Student: The site on the RNA-binding protein KhpA from Bacilli combines a patch of leucines and isoleucines with nearby arginines. How does a binder cover the greasy surface while accommodating those charges?

The target sequence is MTSTEIDTLIRLIVQPIVIHPESIDIQVEKTQNFEQYTLNVHSDDVGRVIGRNGHVAAAIRTIVHSTINDKSRKVRLLINDHRNHETPAQ

The starting 88-residue minibinder is SEDEDLPLEVVDNLFEALIDFVEDLEEEAKEDGLEEAEKLLKAAKKEYKKYRNEFKKKGKMTLKEMKKMNKEVHKKYIRPYLEYELNQ

Structure prediction before any mutation:
């Protein structure tokens, strides 16, 4: 499947459960060995996108992994959770 | 293209994810005593299961069909559920 098709699949799960659908952003980084999808949502929506006990995040990861045709390639999903970022002491 | 058939494993996993999502919300609504929310989520689950059964009979589904299905279930059940939750 193309990265555009995978982007759309991720959005199918995320869009209905967010308050700020206009803030959904998916970045794709491809290397020789893996594709990384970084999902960004509004900070108000992060908890909902992860879901109770991480079930929603796990479902998104399952879908992304099921698009792999080549077992030597890795596909990773990163959900950016900026609610929990700590500023380093300086 | 959105008009091409999705891999069968992808369709299976999408339905599993959608049904798991509404089941989690339904359990929360039941625990909170929110009967109208529970009713809406049960209906959404039933509808997703109906579409999954149609997929299993046809043996195929396109991304465009998946988007249309999700939009319809959202409009009928998920959005009313979100609105009900906001008013509690």
């Amino acid at each position: 499947m193309t990265s555009t098709e995978i982007d759309t699949l991720i959005r199918l799960i995320v869009q209905p459960i967010v308050i700020h659908p206009e803030s959904i952003d998916i970045q794709v980084e491809k290397t020789q060995n893996f594709e990384q999808y970084t999902l960004n949502v509004h900070s108000d929506d992060v908890g909902r996108v992860i879901g109770r006990n991480g079930h929603v995040a796990a479902a998104i990861r399952t879908i992304v992994h099921s698009t792999i045709n080549d077992k030597s390639r890795k596909v990773r999903l990163l959900i950016n959770d900026h609610r929990n970022h700590e500023t380093p002491a300086q | 293209s959105e008009d091409e058939d999705l891999p069968l494993e992808v369709v299976d996993n999408l339905f599993e994810a959608l049904i798991d999502f509404v089941e989690d919300l339904e359990e929360e609504a039941k625990e909170d005593g929110l009967e109208e929310a529970e009713k809406l989520l049960k209906a959404a689950k039933k509808e997703y299961k109906k579409y999954r059964n149609e997929f299993k009979k046809k043996g195929k589904m396109t991304l465009k069909e998946m988007k249309k299905m999700n939009k319809e279930v959202h409009k009928k059940y998920i959005r009313p559920y979100l609105e009900y939750e906001l008013n509690q």

Tutor: It begins with helices 1 and 3 against the target, offering both nonpolar and acidic side chains. All structures and binding effects here are computed and await experimental testing. Each step is compared with the reference, the best design so far.

Student: What does N70→W in binder helix 3 do?

Tutor: It scores below the starting design, which remains the reference. The asparagine hydrogen-bonds to the backbone of target L12. With tryptophan, the binder cannot be placed reliably, so crowding is only a guess.

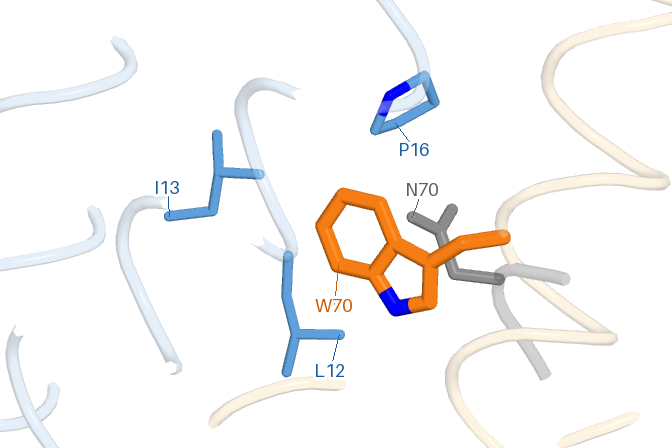
N70→W near target L12, I13 and P16, with the old side chain gray, the new one orange and target residues blue. These views use one predicted model apiece and draw its polar contacts as dashes; the discussion ignores those that don't recur across predictions.

Student: And E31→D in helix 1?

Tutor: Predicted affinity holds steady. The shorter acid still forms a salt bridge with target R52, so either length seems to serve. A tie leaves the reference in place.

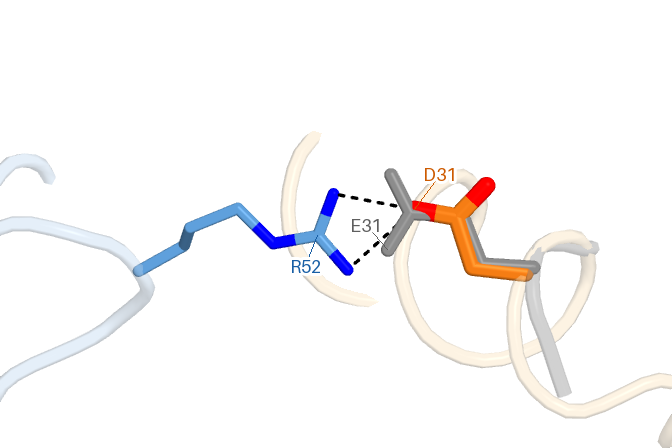
E31→D beside target R52.

Student: What about E28→D with E31→V, on the same helix?

Tutor: The pair is predicted to be tolerated, without gain. Binder D28 keeps a salt bridge to target R52, while V31 makes no lasting contact. Binder H74 also loses its hydrogen bond to the target backbone.

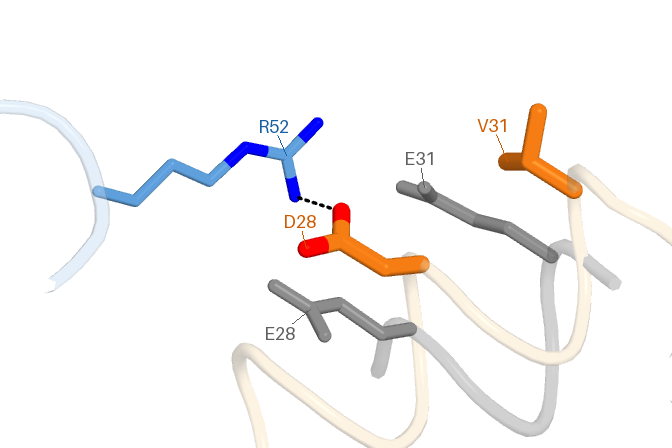
E28→D and E31→V beside target R52.

Student: Suppose those positions take E28→Q and E31→W.

Tutor: The design scores about level with the reference. Neither new residue holds on to the target, so both salt bridges to target R52 appear dispensable in this setting, perhaps because water competes well for exposed charges.

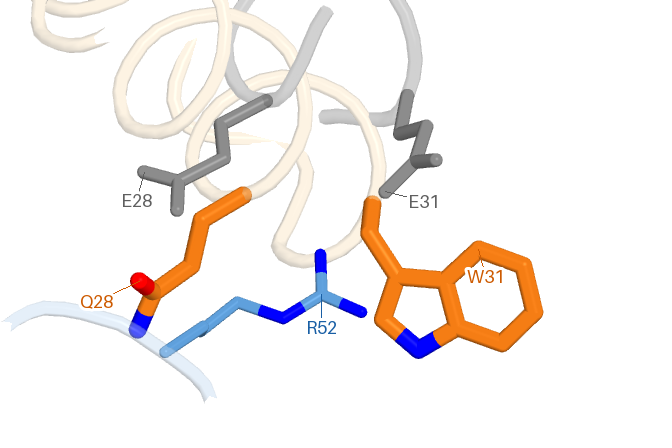
E28→Q and E31→W beside target R52.

Student: How about E9→Q in helix 1 with L63→H in helix 3?

Tutor: Predicted binding is essentially unchanged. Binder position 9 lets go of target S66, while the histidine keeps leucine's contact with target T8 and adds L12. Gains and losses elsewhere may also cancel.

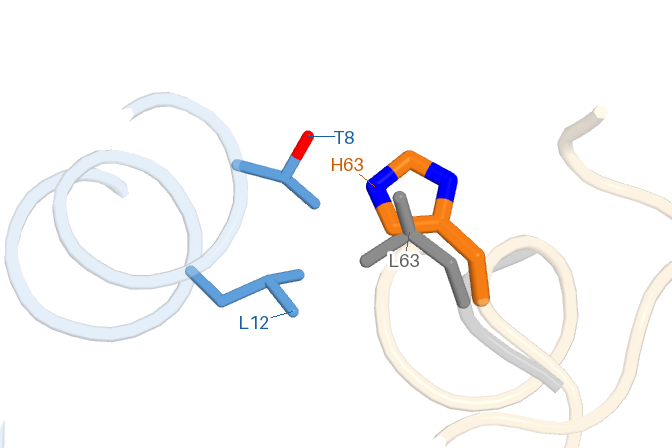
L63→H near target T8 and L12.

Student: What happens with N13→A in helix 1?

Tutor: Predicted affinity rises, and this becomes the reference. The asparagine only grazes target T62, I63 and S66, whereas alanine settles against I63. A methyl group probably suits that nonpolar neighbor better than an amide, and alanine also favors helices.

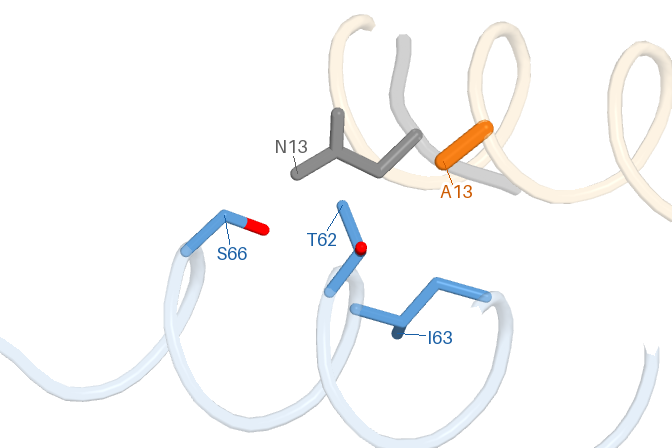
N13→A near target T62, I63 and S66.

Student: Next, D20→A in helix 1 with H74→Y in helix 3?

Tutor: This step is predicted to boost binding, and both changes carry forward. Alanine rests against target H55, as aspartate does. Tyrosine keeps histidine's contact with target P16, but hydrogen-bonds to the backbone of V18 instead of P16. Either change could be responsible.

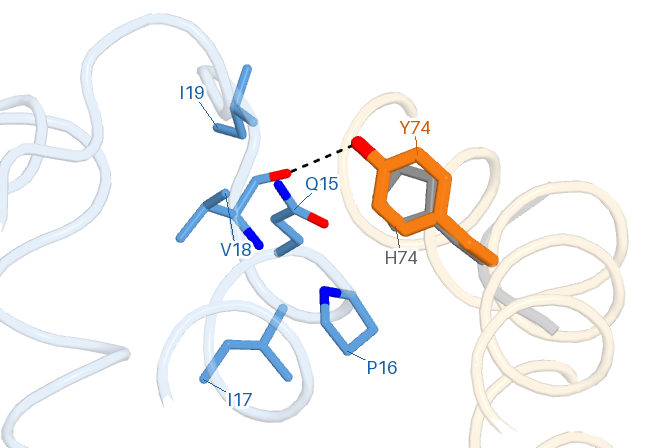
H74→Y beside the target stretch from Q15 to I19.

Student: And F21→A in helix 1 with N70→V?

Tutor: The pair scores far above the reference and replaces it. Binder F21 lies against target I17 and R48, while alanine meets I17 and V56. Valine trades asparagine's backbone hydrogen bond for nonpolar contact with target L12. Binder V10 and L14 gain contacts too, suggesting that compact side chains let the helices seat better, though the credit is shared.

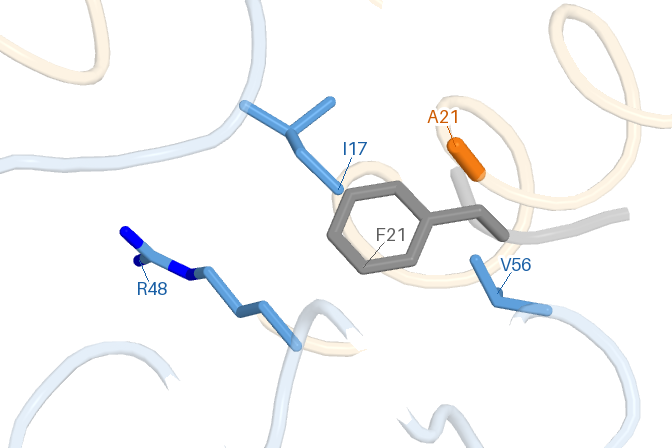
F21→A near target I17, R48 and V56.

Student: What follows from L25→D and E31→Q in helix 1?

Tutor: Predicted affinity falls, so neither is kept. Leucine covers target I17 and R48, whereas aspartate offers only a salt bridge to R48. Glutamine gives up the bridge to target R52. The new charge pair apparently cannot repay the combined losses.

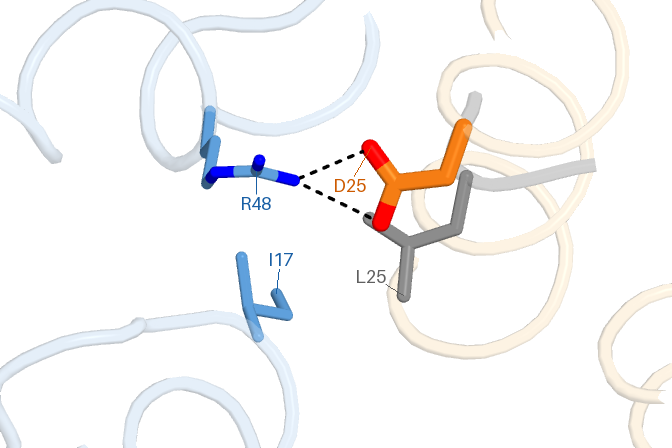
L25→D near target I17 and R48.

Student: How does L14→I in helix 1 fare with Y74→Q?

Tutor: It scores about the same, and the reference stands. Isoleucine keeps target I63 but exchanges L9 and I13 for L12. Glutamine still touches target P16 and bonds to its backbone, so an aromatic ring seems optional there.

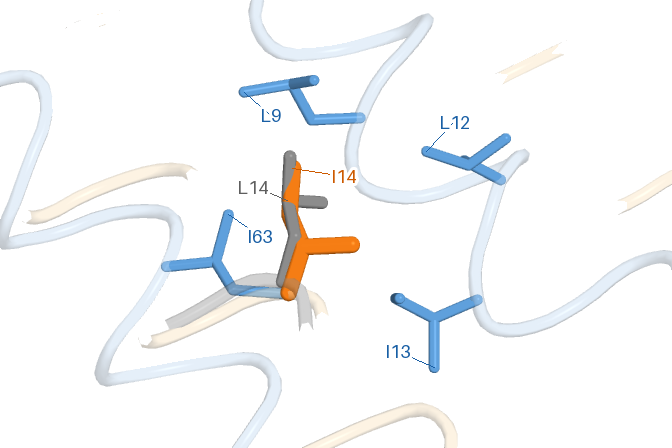
L14→I among target L9, L12, I13 and I63.

Student: And L14→F with L63→E?

Tutor: Together they are predicted to diminish binding and are dropped. Phenylalanine retains leucine's partners and adds target L12. Glutamate still touches target T8 but brings negative charge close to target E5. Repulsion or the ring's bulk could explain the decline.

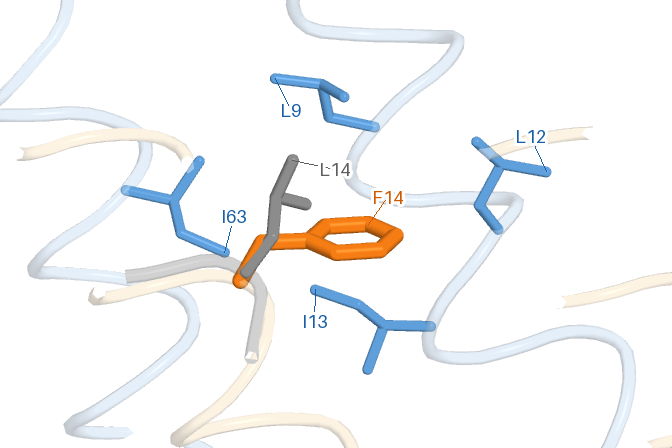
L14→F among target L9, L12, I13 and I63.

Student: What does E28→L do alone?

Tutor: Predicted affinity hardly moves. In the current reference this glutamate forms a salt bridge with target R48, while leucine merely brushes target R52. That bridge also looks expendable.

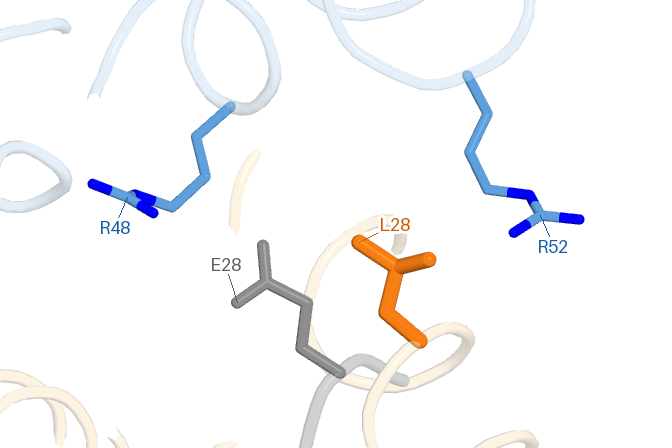
E28→L near target R48 and R52.

Student: What about E27→D in helix 1 with Y81→W in helix 3?

Tutor: This step scores below the reference. The shorter acid largely withdraws from target R52, while tryptophan leans on target R48, which tyrosine scarcely reaches. Binder L82 and E85 lose their packing against target I17 and I19, which may outweigh that gain.

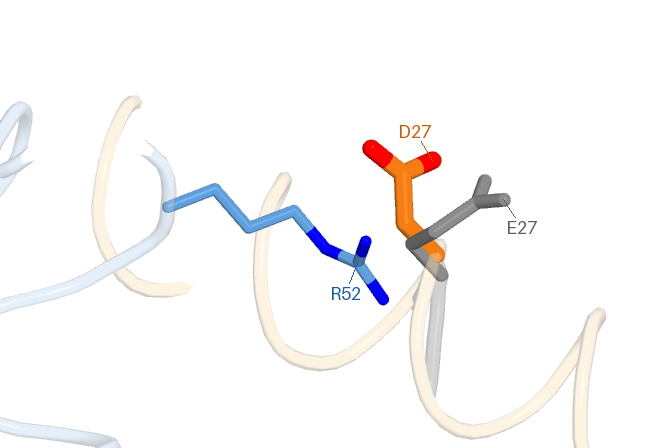
E27→D beside target R52.

Student: Suppose A13→N and V70→N restore both asparagines.

Tutor: That is predicted to be severely damaging. Binder N13 hydrogen-bonds to target S66 but loses alanine's contact with T62, and binder N70 bonds to the backbone of target L12. Stripping water from these amides plausibly costs more than the bonds return. The reference keeps alanine and valine.

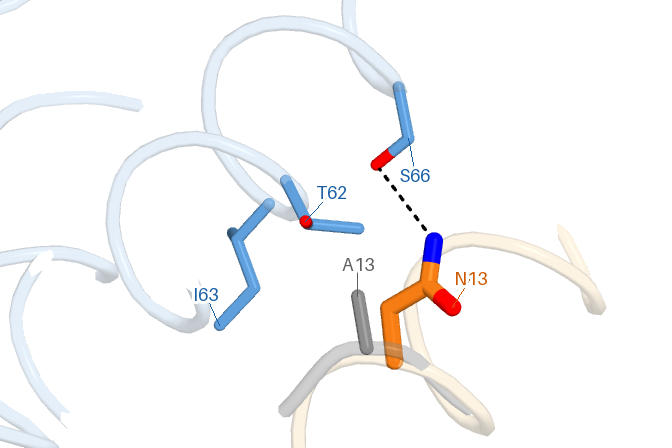
A13→N near target T62, I63 and S66.

Student: And A21→Q?

Tutor: Predicted affinity falls sharply. Glutamine keeps alanine's contacts with target I17 and V56 and adds I13, including a backbone hydrogen bond. However, binder D24, L25 and E28 each lose an interaction, suggesting that a longer polar side chain in this nonpolar spot disturbs how the helix sits.

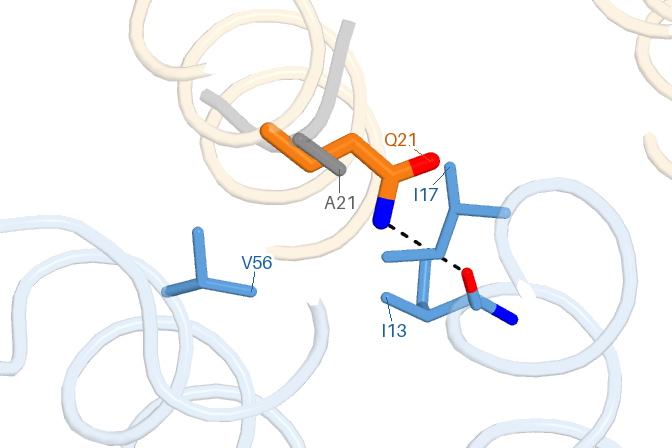
A21→Q among target I13, I17 and V56.

Student: How does Y81→R turn out?

Tutor: It is predicted to be tolerated, but brings no advantage. Tyrosine hardly meets target R48, and arginine places a like charge near it. The contacts do not explain why that goes unpenalized.

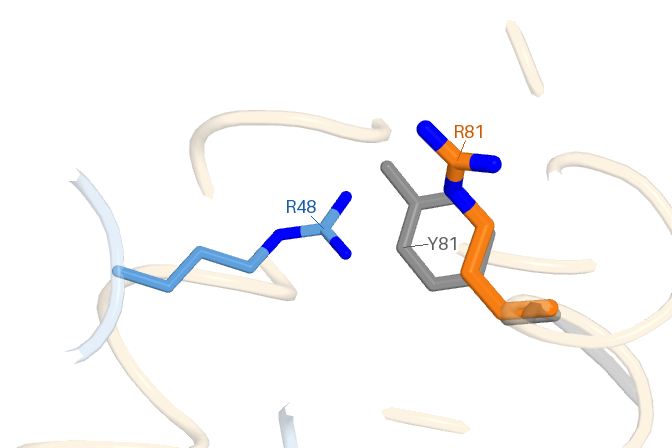
Y81→R beside target R48.

Student: What about V70→Y?

Tutor: It scores far below the reference. Tyrosine reaches target P16 as well as valine's partner L12, but binder K67, L82 and E85 lose their packing against the target. The ring may prop helix 3 away, which would also fit the earlier result with tryptophan.

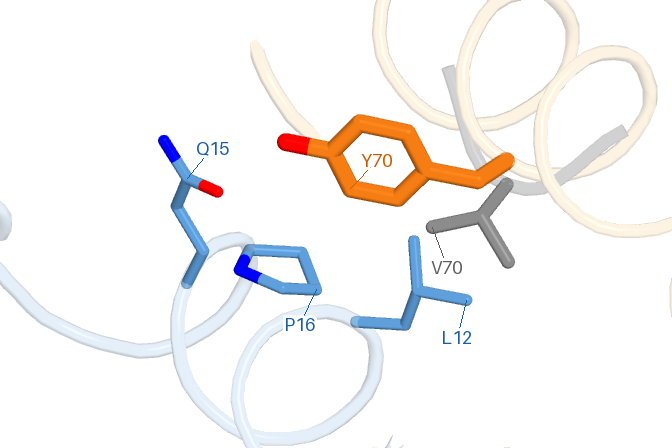
V70→Y near target L12, Q15 and P16.

Student: And A20→L with E28→Q?

Tutor: Predicted binding stays about level, so neither is adopted. Leucine, like alanine, only skims target H55 and V56, and it also grazes A59. Glutamine replaces the salt bridge to target R48 with a hydrogen bond to R52. Both positions seem permissive.

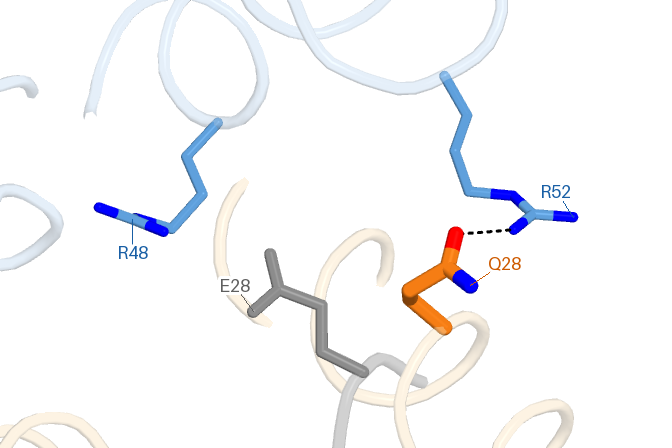
E28→Q near target R48 and R52.

Student: Which design comes out best overall?

Tutor: The one carrying N13→A, D20→A, F21→A, N70→V and H74→Y. It scores far above the start, and its interface is predicted with confidence.

Its sequence is SEDEDLPLEVVDALFEALIAAVEDLEEEAKEDGLEEAEKLLKAAKKEYKKYRNEFKKKGKMTLKEMKKMVKEVYKKYIRPYLEYELNQ

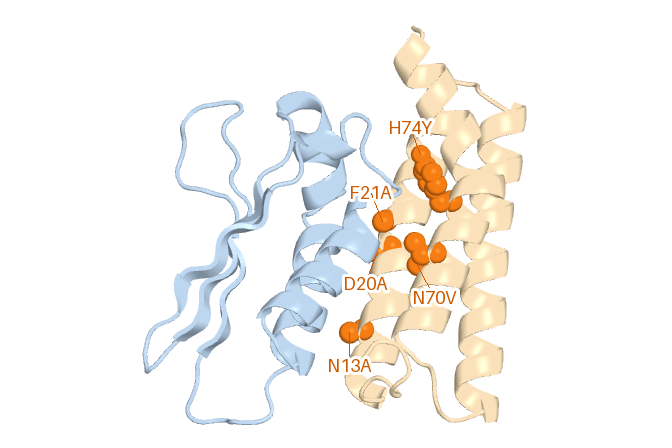
The final complex, with the target pale blue, the binder pale orange and side chains that differ from the start as orange spheres.

Student: So what does this target want from a binder?

Tutor: The predictions favor a compact, nonpolar face. On binder helix 1, alanines at 13, 17 and 21 and leucines at 14, 18 and 25 cover the patch around target I13, I17, V56 and I63. On helix 3, a modest hydrophobe such as V70 suits target L12, while binder Y74, I78, L82 and L86 follow the target loop from P16 to I19. Several of these positions are never varied, so their support comes from modelled contacts alone.

The acids at binder 28 and 31 pair with the target's arginines but appear replaceable. The predictions disfavor asparagine at binder 13, glutamine at 21 and large rings at 70. Less certainly, because those changes come paired with others, they also disfavor asparagine at 70 and acids at 25 and 63. Across the nonpolar patch, they favor a close fit over an extra hydrogen bond.